Engineer: The target is an alkylhydroperoxidase from Bacteroidales: MKVNLNVPFMNYKGLVITKKVEGTDVEQEQLMKDVIAPILFSGEWRDERVNALSGDEKIRAYSLSLKIYQSTGDIEISAEEALMIKEAALVLSPGGYAQIVKLIDG

The starting design is an 87-residue minibinder: MSLEDVAKKIFDRFLQIYLDNPLKEDAIIYIDDDGNFNLLLKRSNYGALSLVKPMPRYFGDYEYEITTFEDGDYAVIRLAIRKLEDQ

How does it sit on the target?

Analyst: All structures and outcomes here are computed, not measured by experiment. In the binder's first helix, R13 forms a salt bridge with target E44, while I17 and Y18 lie against target I39 and E44. Binder R57 also pairs with E44. Binder L51 rests on target F9 and I17, and the backbones of L51 and K53 hydrogen-bond to target S93 and V91, respectively. Binder N21 and K24 touch target E22, and binder K42 lies beside target K20.

Engineer: L51A in the binder would impair predicted recognition of the target. True?

Analyst: True, and severely. In the second helix, leucine covers target F9 and I17, whereas the alanine variant has no reliably placed complex. A methyl group is probably too small for that hydrophobic patch.

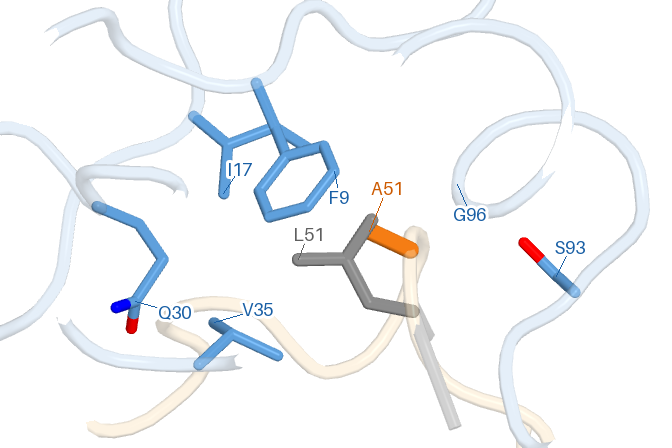
L51A near target F9, I17 and S93, with the old side chain gray, the new one orange and target residues blue. Throughout, dashed lines are the polar contacts of just the one model drawn; the text goes by what most predictions agree on, which may be fewer bonds.

Engineer: Does Y18I favour or disfavour binding?

Analyst: It disfavours predicted binding. The backbone hydrogen bond to target Q30 survives, but packing against target I39 and E44 disappears. The shorter, branched isoleucine seems unable to match the ring's reach.

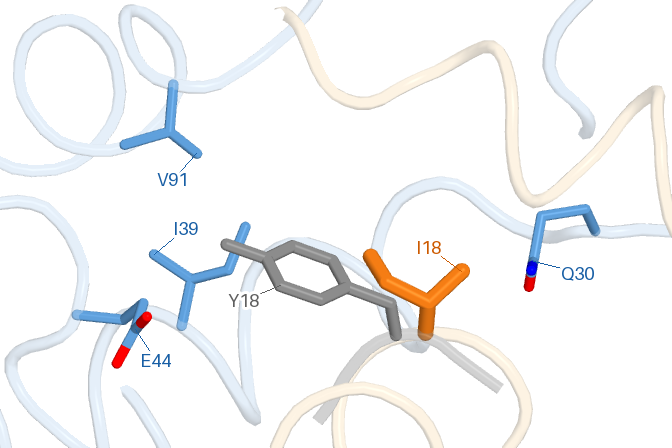
Y18I with target Q30, I39, E44 and V91.

Engineer: Is the N45L variant expected to keep, gain or lose binding?

Analyst: Likely to keep it. Asparagine, in the second helix, only grazes target K19 and K20, while leucine settles against K19. Polar contacts shift elsewhere with no net benefit, so the mutation is not retained.

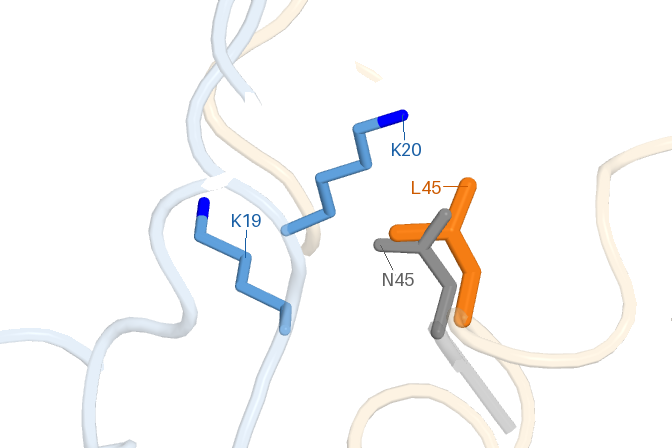
N45L beside target K19 and K20.

Engineer: N45Y would impair recognition. True?

Analyst: Not true; predicted recognition stays steady. Tyrosine lies against target K20 and hydrogen-bonds to E22, while binder K53 loses its bond to the target L90 backbone. These changes may offset each other, and the starting design remains the parent sequence.

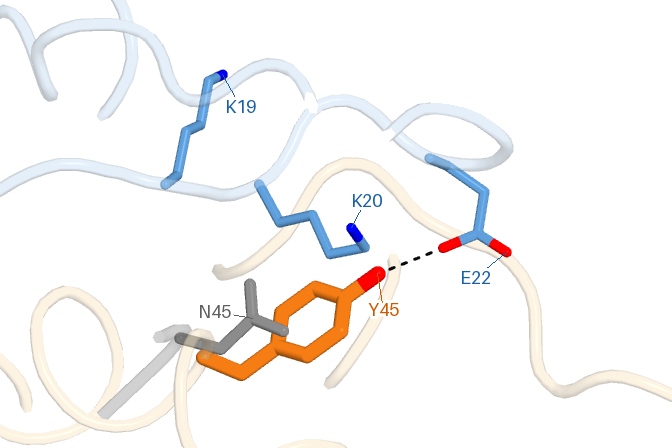
N45Y with target K19, K20 and E22.

Engineer: Comment on whether N21Q favours or disfavours binding.

Analyst: It favours binding in the prediction. This loop residue still touches target E22 and now hydrogen-bonds to the target K20 backbone, plausibly because an extra methylene extends the amide's reach. Binder A48 also meets target K19, although K53 loses its bond to target L90. N21Q joins the parent sequence.

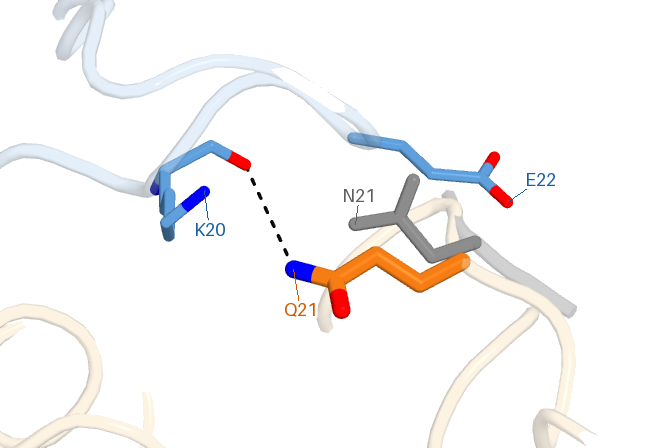
N21Q beside target K20 and E22.

Engineer: Should I expect P22A to keep, gain or lose binding?

Analyst: Likely to lose a great deal. Binder P22 rests against target E22, and with alanine no dependable binding arrangement emerges. Proline restricts the backbone, so it may hold this loop in shape.

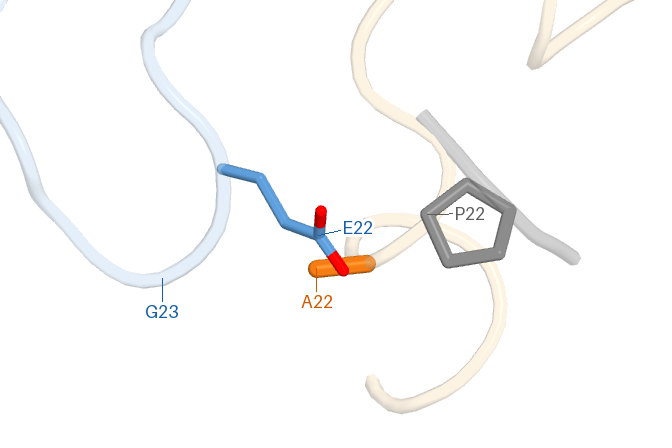
P22A, laid onto the earlier design's pose, near target E22 and G23.

Engineer: K42L together with K53E would impair recognition. True?

Analyst: True, predicted recognition is impaired. Leucine removes a positive charge beside target K20, but hardly reaches that residue and gives up a salt bridge to target D25. Glutamate at loop position 53 keeps the backbone bond to target V91 and lies against V91 and L92, perhaps a poor setting for a carboxylate. Neither mutation can be blamed alone.

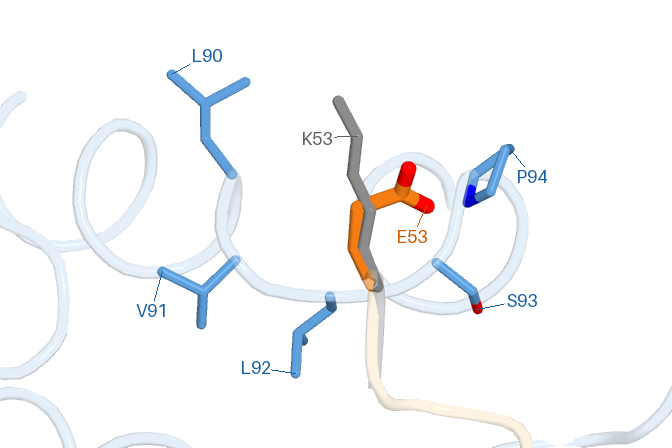
K53E with target V91, L92 and S93.

Engineer: Does Y18F with S44D favour or disfavour binding?

Analyst: The pair disfavours modelled binding. Phenylalanine keeps ring contacts with target I39 and V91, but the backbone bond to target Q30 goes. Aspartate replaces a scarcely engaged serine and forms a salt bridge with target K20, yet also approaches the like charge of target E27. Either site could carry the cost.

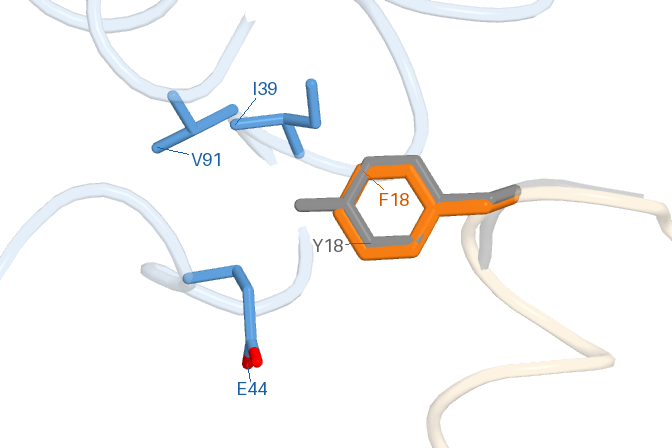
Y18F with target I39, E44 and V91.

Engineer: Is L51F expected to keep, gain or lose binding?

Analyst: Likely to lose it heavily. Phenylalanine still touches target F9 and I17 and keeps the backbone bond to S93, while binder R57 loses its packing against target E44. The contacts hardly explain so large a drop, though with L51A it suggests a site particular about size and shape.

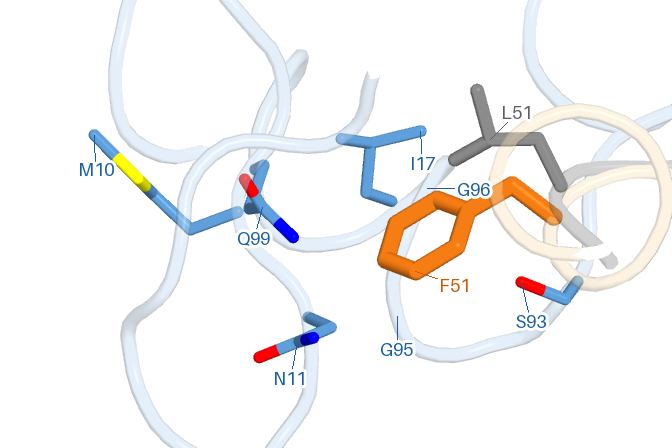
L51F near target I17, S93 and G96.

Engineer: A48E with R57Q would impair recognition. True?

Analyst: True; predicted recognition falls sharply, and the binder cannot be placed with confidence. In the parent sequence, A48 sits against target K19, and R57 makes a salt bridge and a backbone contact with target E44. Crowding at 48, lost charge at 57, or both could be responsible.

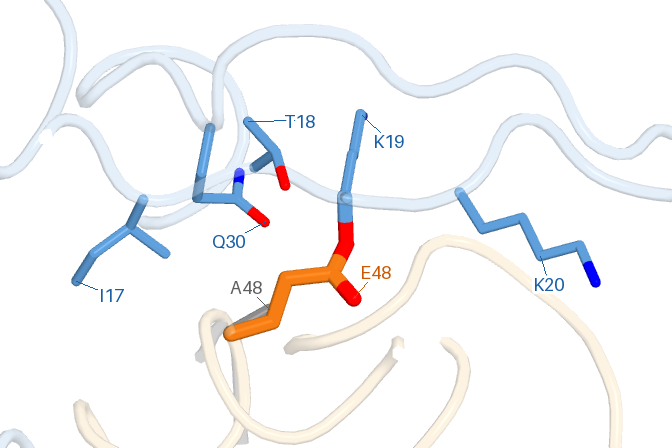
A48E near target K19, K20 and Q30.

Engineer: Comment on whether M55Y favours or disfavours binding.

Analyst: It does neither in the prediction. The loop methionine only brushes target V91, whereas tyrosine hydrogen-bonds to target E44. That glutamate already has binder partners, so another may add little. M55 stays.

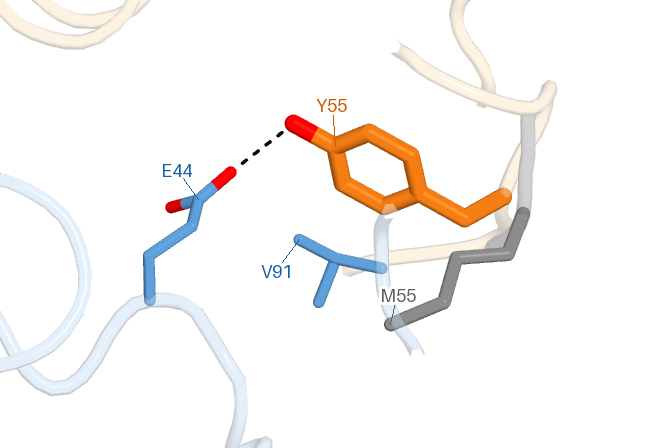
M55Y with target E44 and V91.

Engineer: Would K42D with E65I be expected to keep, gain or lose binding?

Analyst: Likely to gain, by a large margin. On the second strand, aspartate turns a like-charge encounter with target K20 into a salt bridge, giving up lysine's pairing with target D25. The second helix gains contacts with target K20, E27 and Q30, although binder R57 loosens against target E44. Position 65 has no steady target contact either way, so K42D is the likelier contributor, but this variant cannot separate them. Both enter the parent sequence.

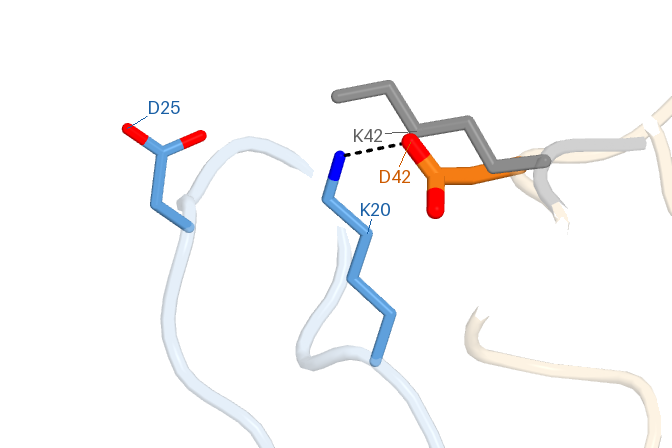
K42D with target K20 and D25.

Engineer: On this parent sequence, N45Y would impair recognition. True?

Analyst: True, computed recognition is impaired. N45 now hydrogen-bonds to the target K20 backbone. Tyrosine trades that for packing, and binder D42 loses its salt bridge to K20. A previously neutral mutation apparently becomes costly once there is a polar network to disturb.

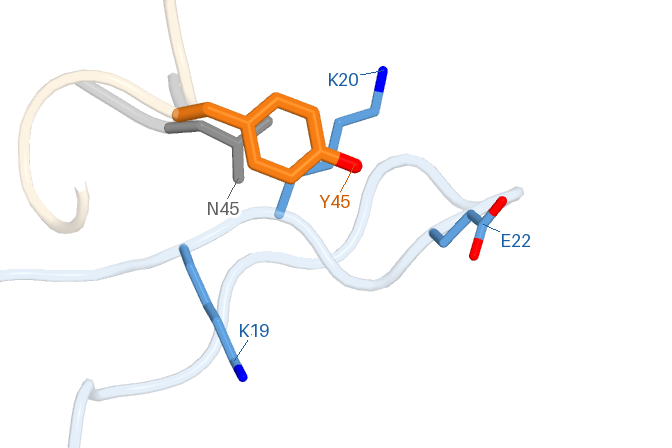
N45Y beside target K19, K20 and E22.

Engineer: Does R57F favour or disfavour binding?

Analyst: It strongly disfavours predicted binding. Arginine on the third strand pairs with target E44, while phenylalanine finds no lasting contact. Binder Y18 and Y58 also lose packing against target E44 and D47, respectively. This acidic region seems to need the positive partner.

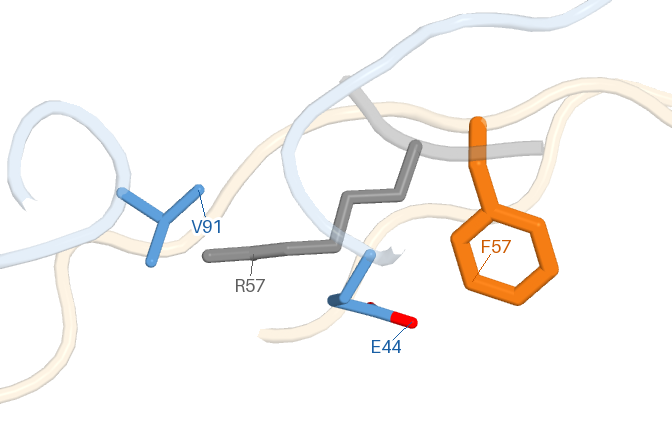
R57F near target E44 and V91.

Engineer: Is the K53M variant expected to keep, gain or lose binding?

Analyst: Likely to gain. Methionine preserves the backbone bond to target V91 and extends lysine's packing from L92 to S93. A flexible, uncharged chain probably suits this largely nonpolar stretch. K53M is carried forward.

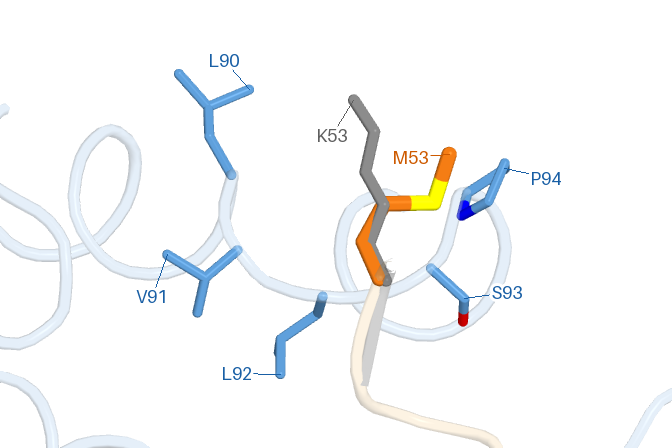
K53M with target V91, L92 and S93.

Engineer: D42L would impair recognition. True?

Analyst: True, and the predicted loss is large. Leucine still touches target K20, but the salt bridge disappears, as does binder N45's bond to the K20 backbone. With only position 42 changed, this supports a real role for the negative charge.

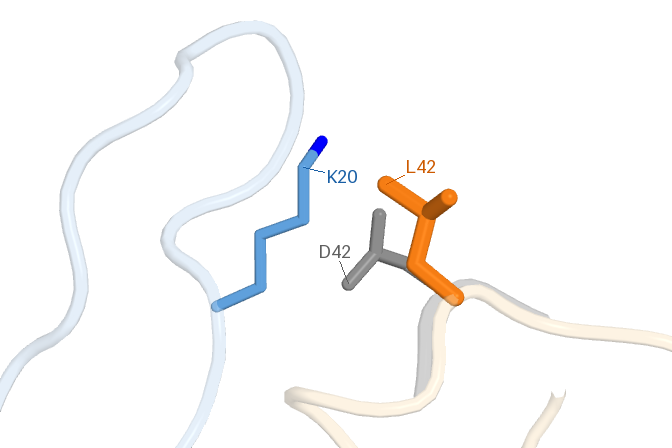
D42L beside target K20.

Engineer: Comment on whether R13L favours or disfavours binding.

Analyst: It disfavours computed binding. Arginine pairs with target E44 and hydrogen-bonds to the target S42 backbone. Leucine's side chain can do neither and makes no steady contact, and binder Y18 also slips off E44.

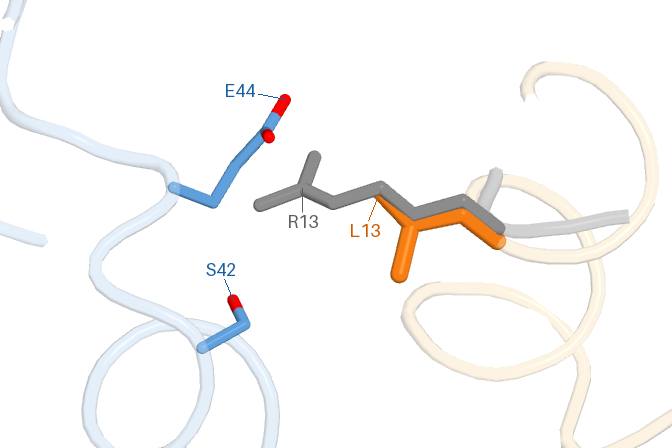
R13L near target S42 and E44.

Engineer: Should I expect E25D with A48V to keep, gain or lose binding?

Analyst: Likely to lose a lot. Binder position 25 has no stable target contact before or after. Valine at 48 keeps target Q30 but loses K19, while binder I17 leaves target I39 and Y18 loses its bond to Q30. The branched side chain may wedge the surfaces apart, though a loop effect from E25D cannot be excluded.

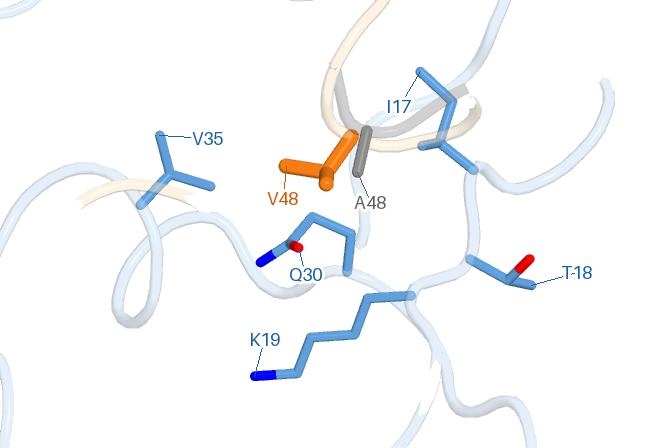
A48V near target I17, K19 and Q30.

Engineer: K24R would impair recognition. True?

Analyst: Not true; predicted recognition holds steady. Lysine rests against target E22, and arginine forms a salt bridge with it. Competition from water may limit the value of that loop pairing. K24 stays.

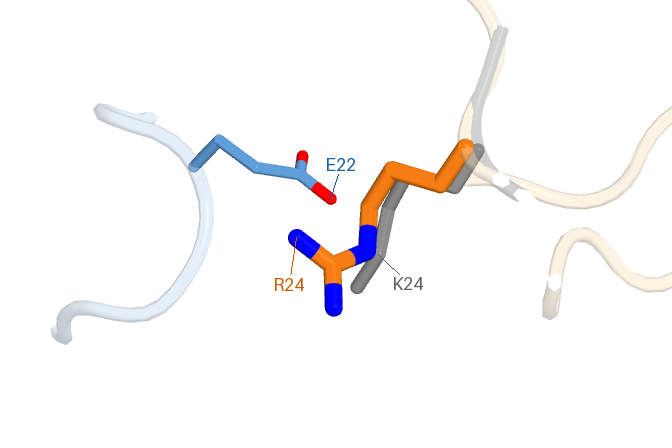
K24R beside target E22.

Engineer: Which design comes out best overall?

Analyst: The one carrying N21Q, K42D, K53M and E65I: MSLEDVAKKIFDRFLQIYLDQPLKEDAIIYIDDDGNFNLLLDRSNYGALSLVMPMPRYFGDYEYIITTFEDGDYAVIRLAIRKLEDQ

It ranks far above the start, and its interface is predicted with confidence.

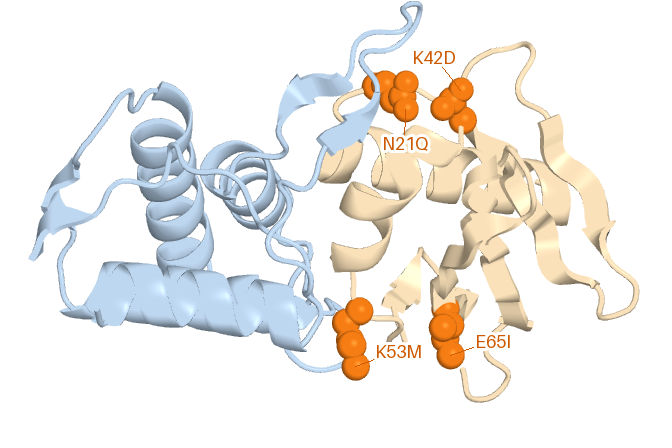
The whole final complex, with the target pale blue, the binder pale orange and side chains that differ from the start as orange spheres.

Engineer: What does this target want from a binder?

Analyst: The predictions favour matched charges: arginines at binder 13 and 57 facing target E44, and aspartate at 42 facing target K20, with binder N45 bonding to that lysine's backbone. For packing, they favour leucine at 51 against target F9 and I17, methionine at 53 along target L92 and S93, and tyrosine at 18 beside binder I17 on target I39. Near target E22 they favour proline at 22 and glutamine at 21, although the glutamine's bond to the K20 backbone does not persist in the final design.

They argue against nonpolar replacements at binder 13, 42 or 57, against alanine or phenylalanine at 51, and against tyrosine at 45 once D42 is present. Position 48 is probably best kept small, though that evidence comes only from paired mutations. Extra polar contacts from 24 or 55 bring no predicted gain in binding.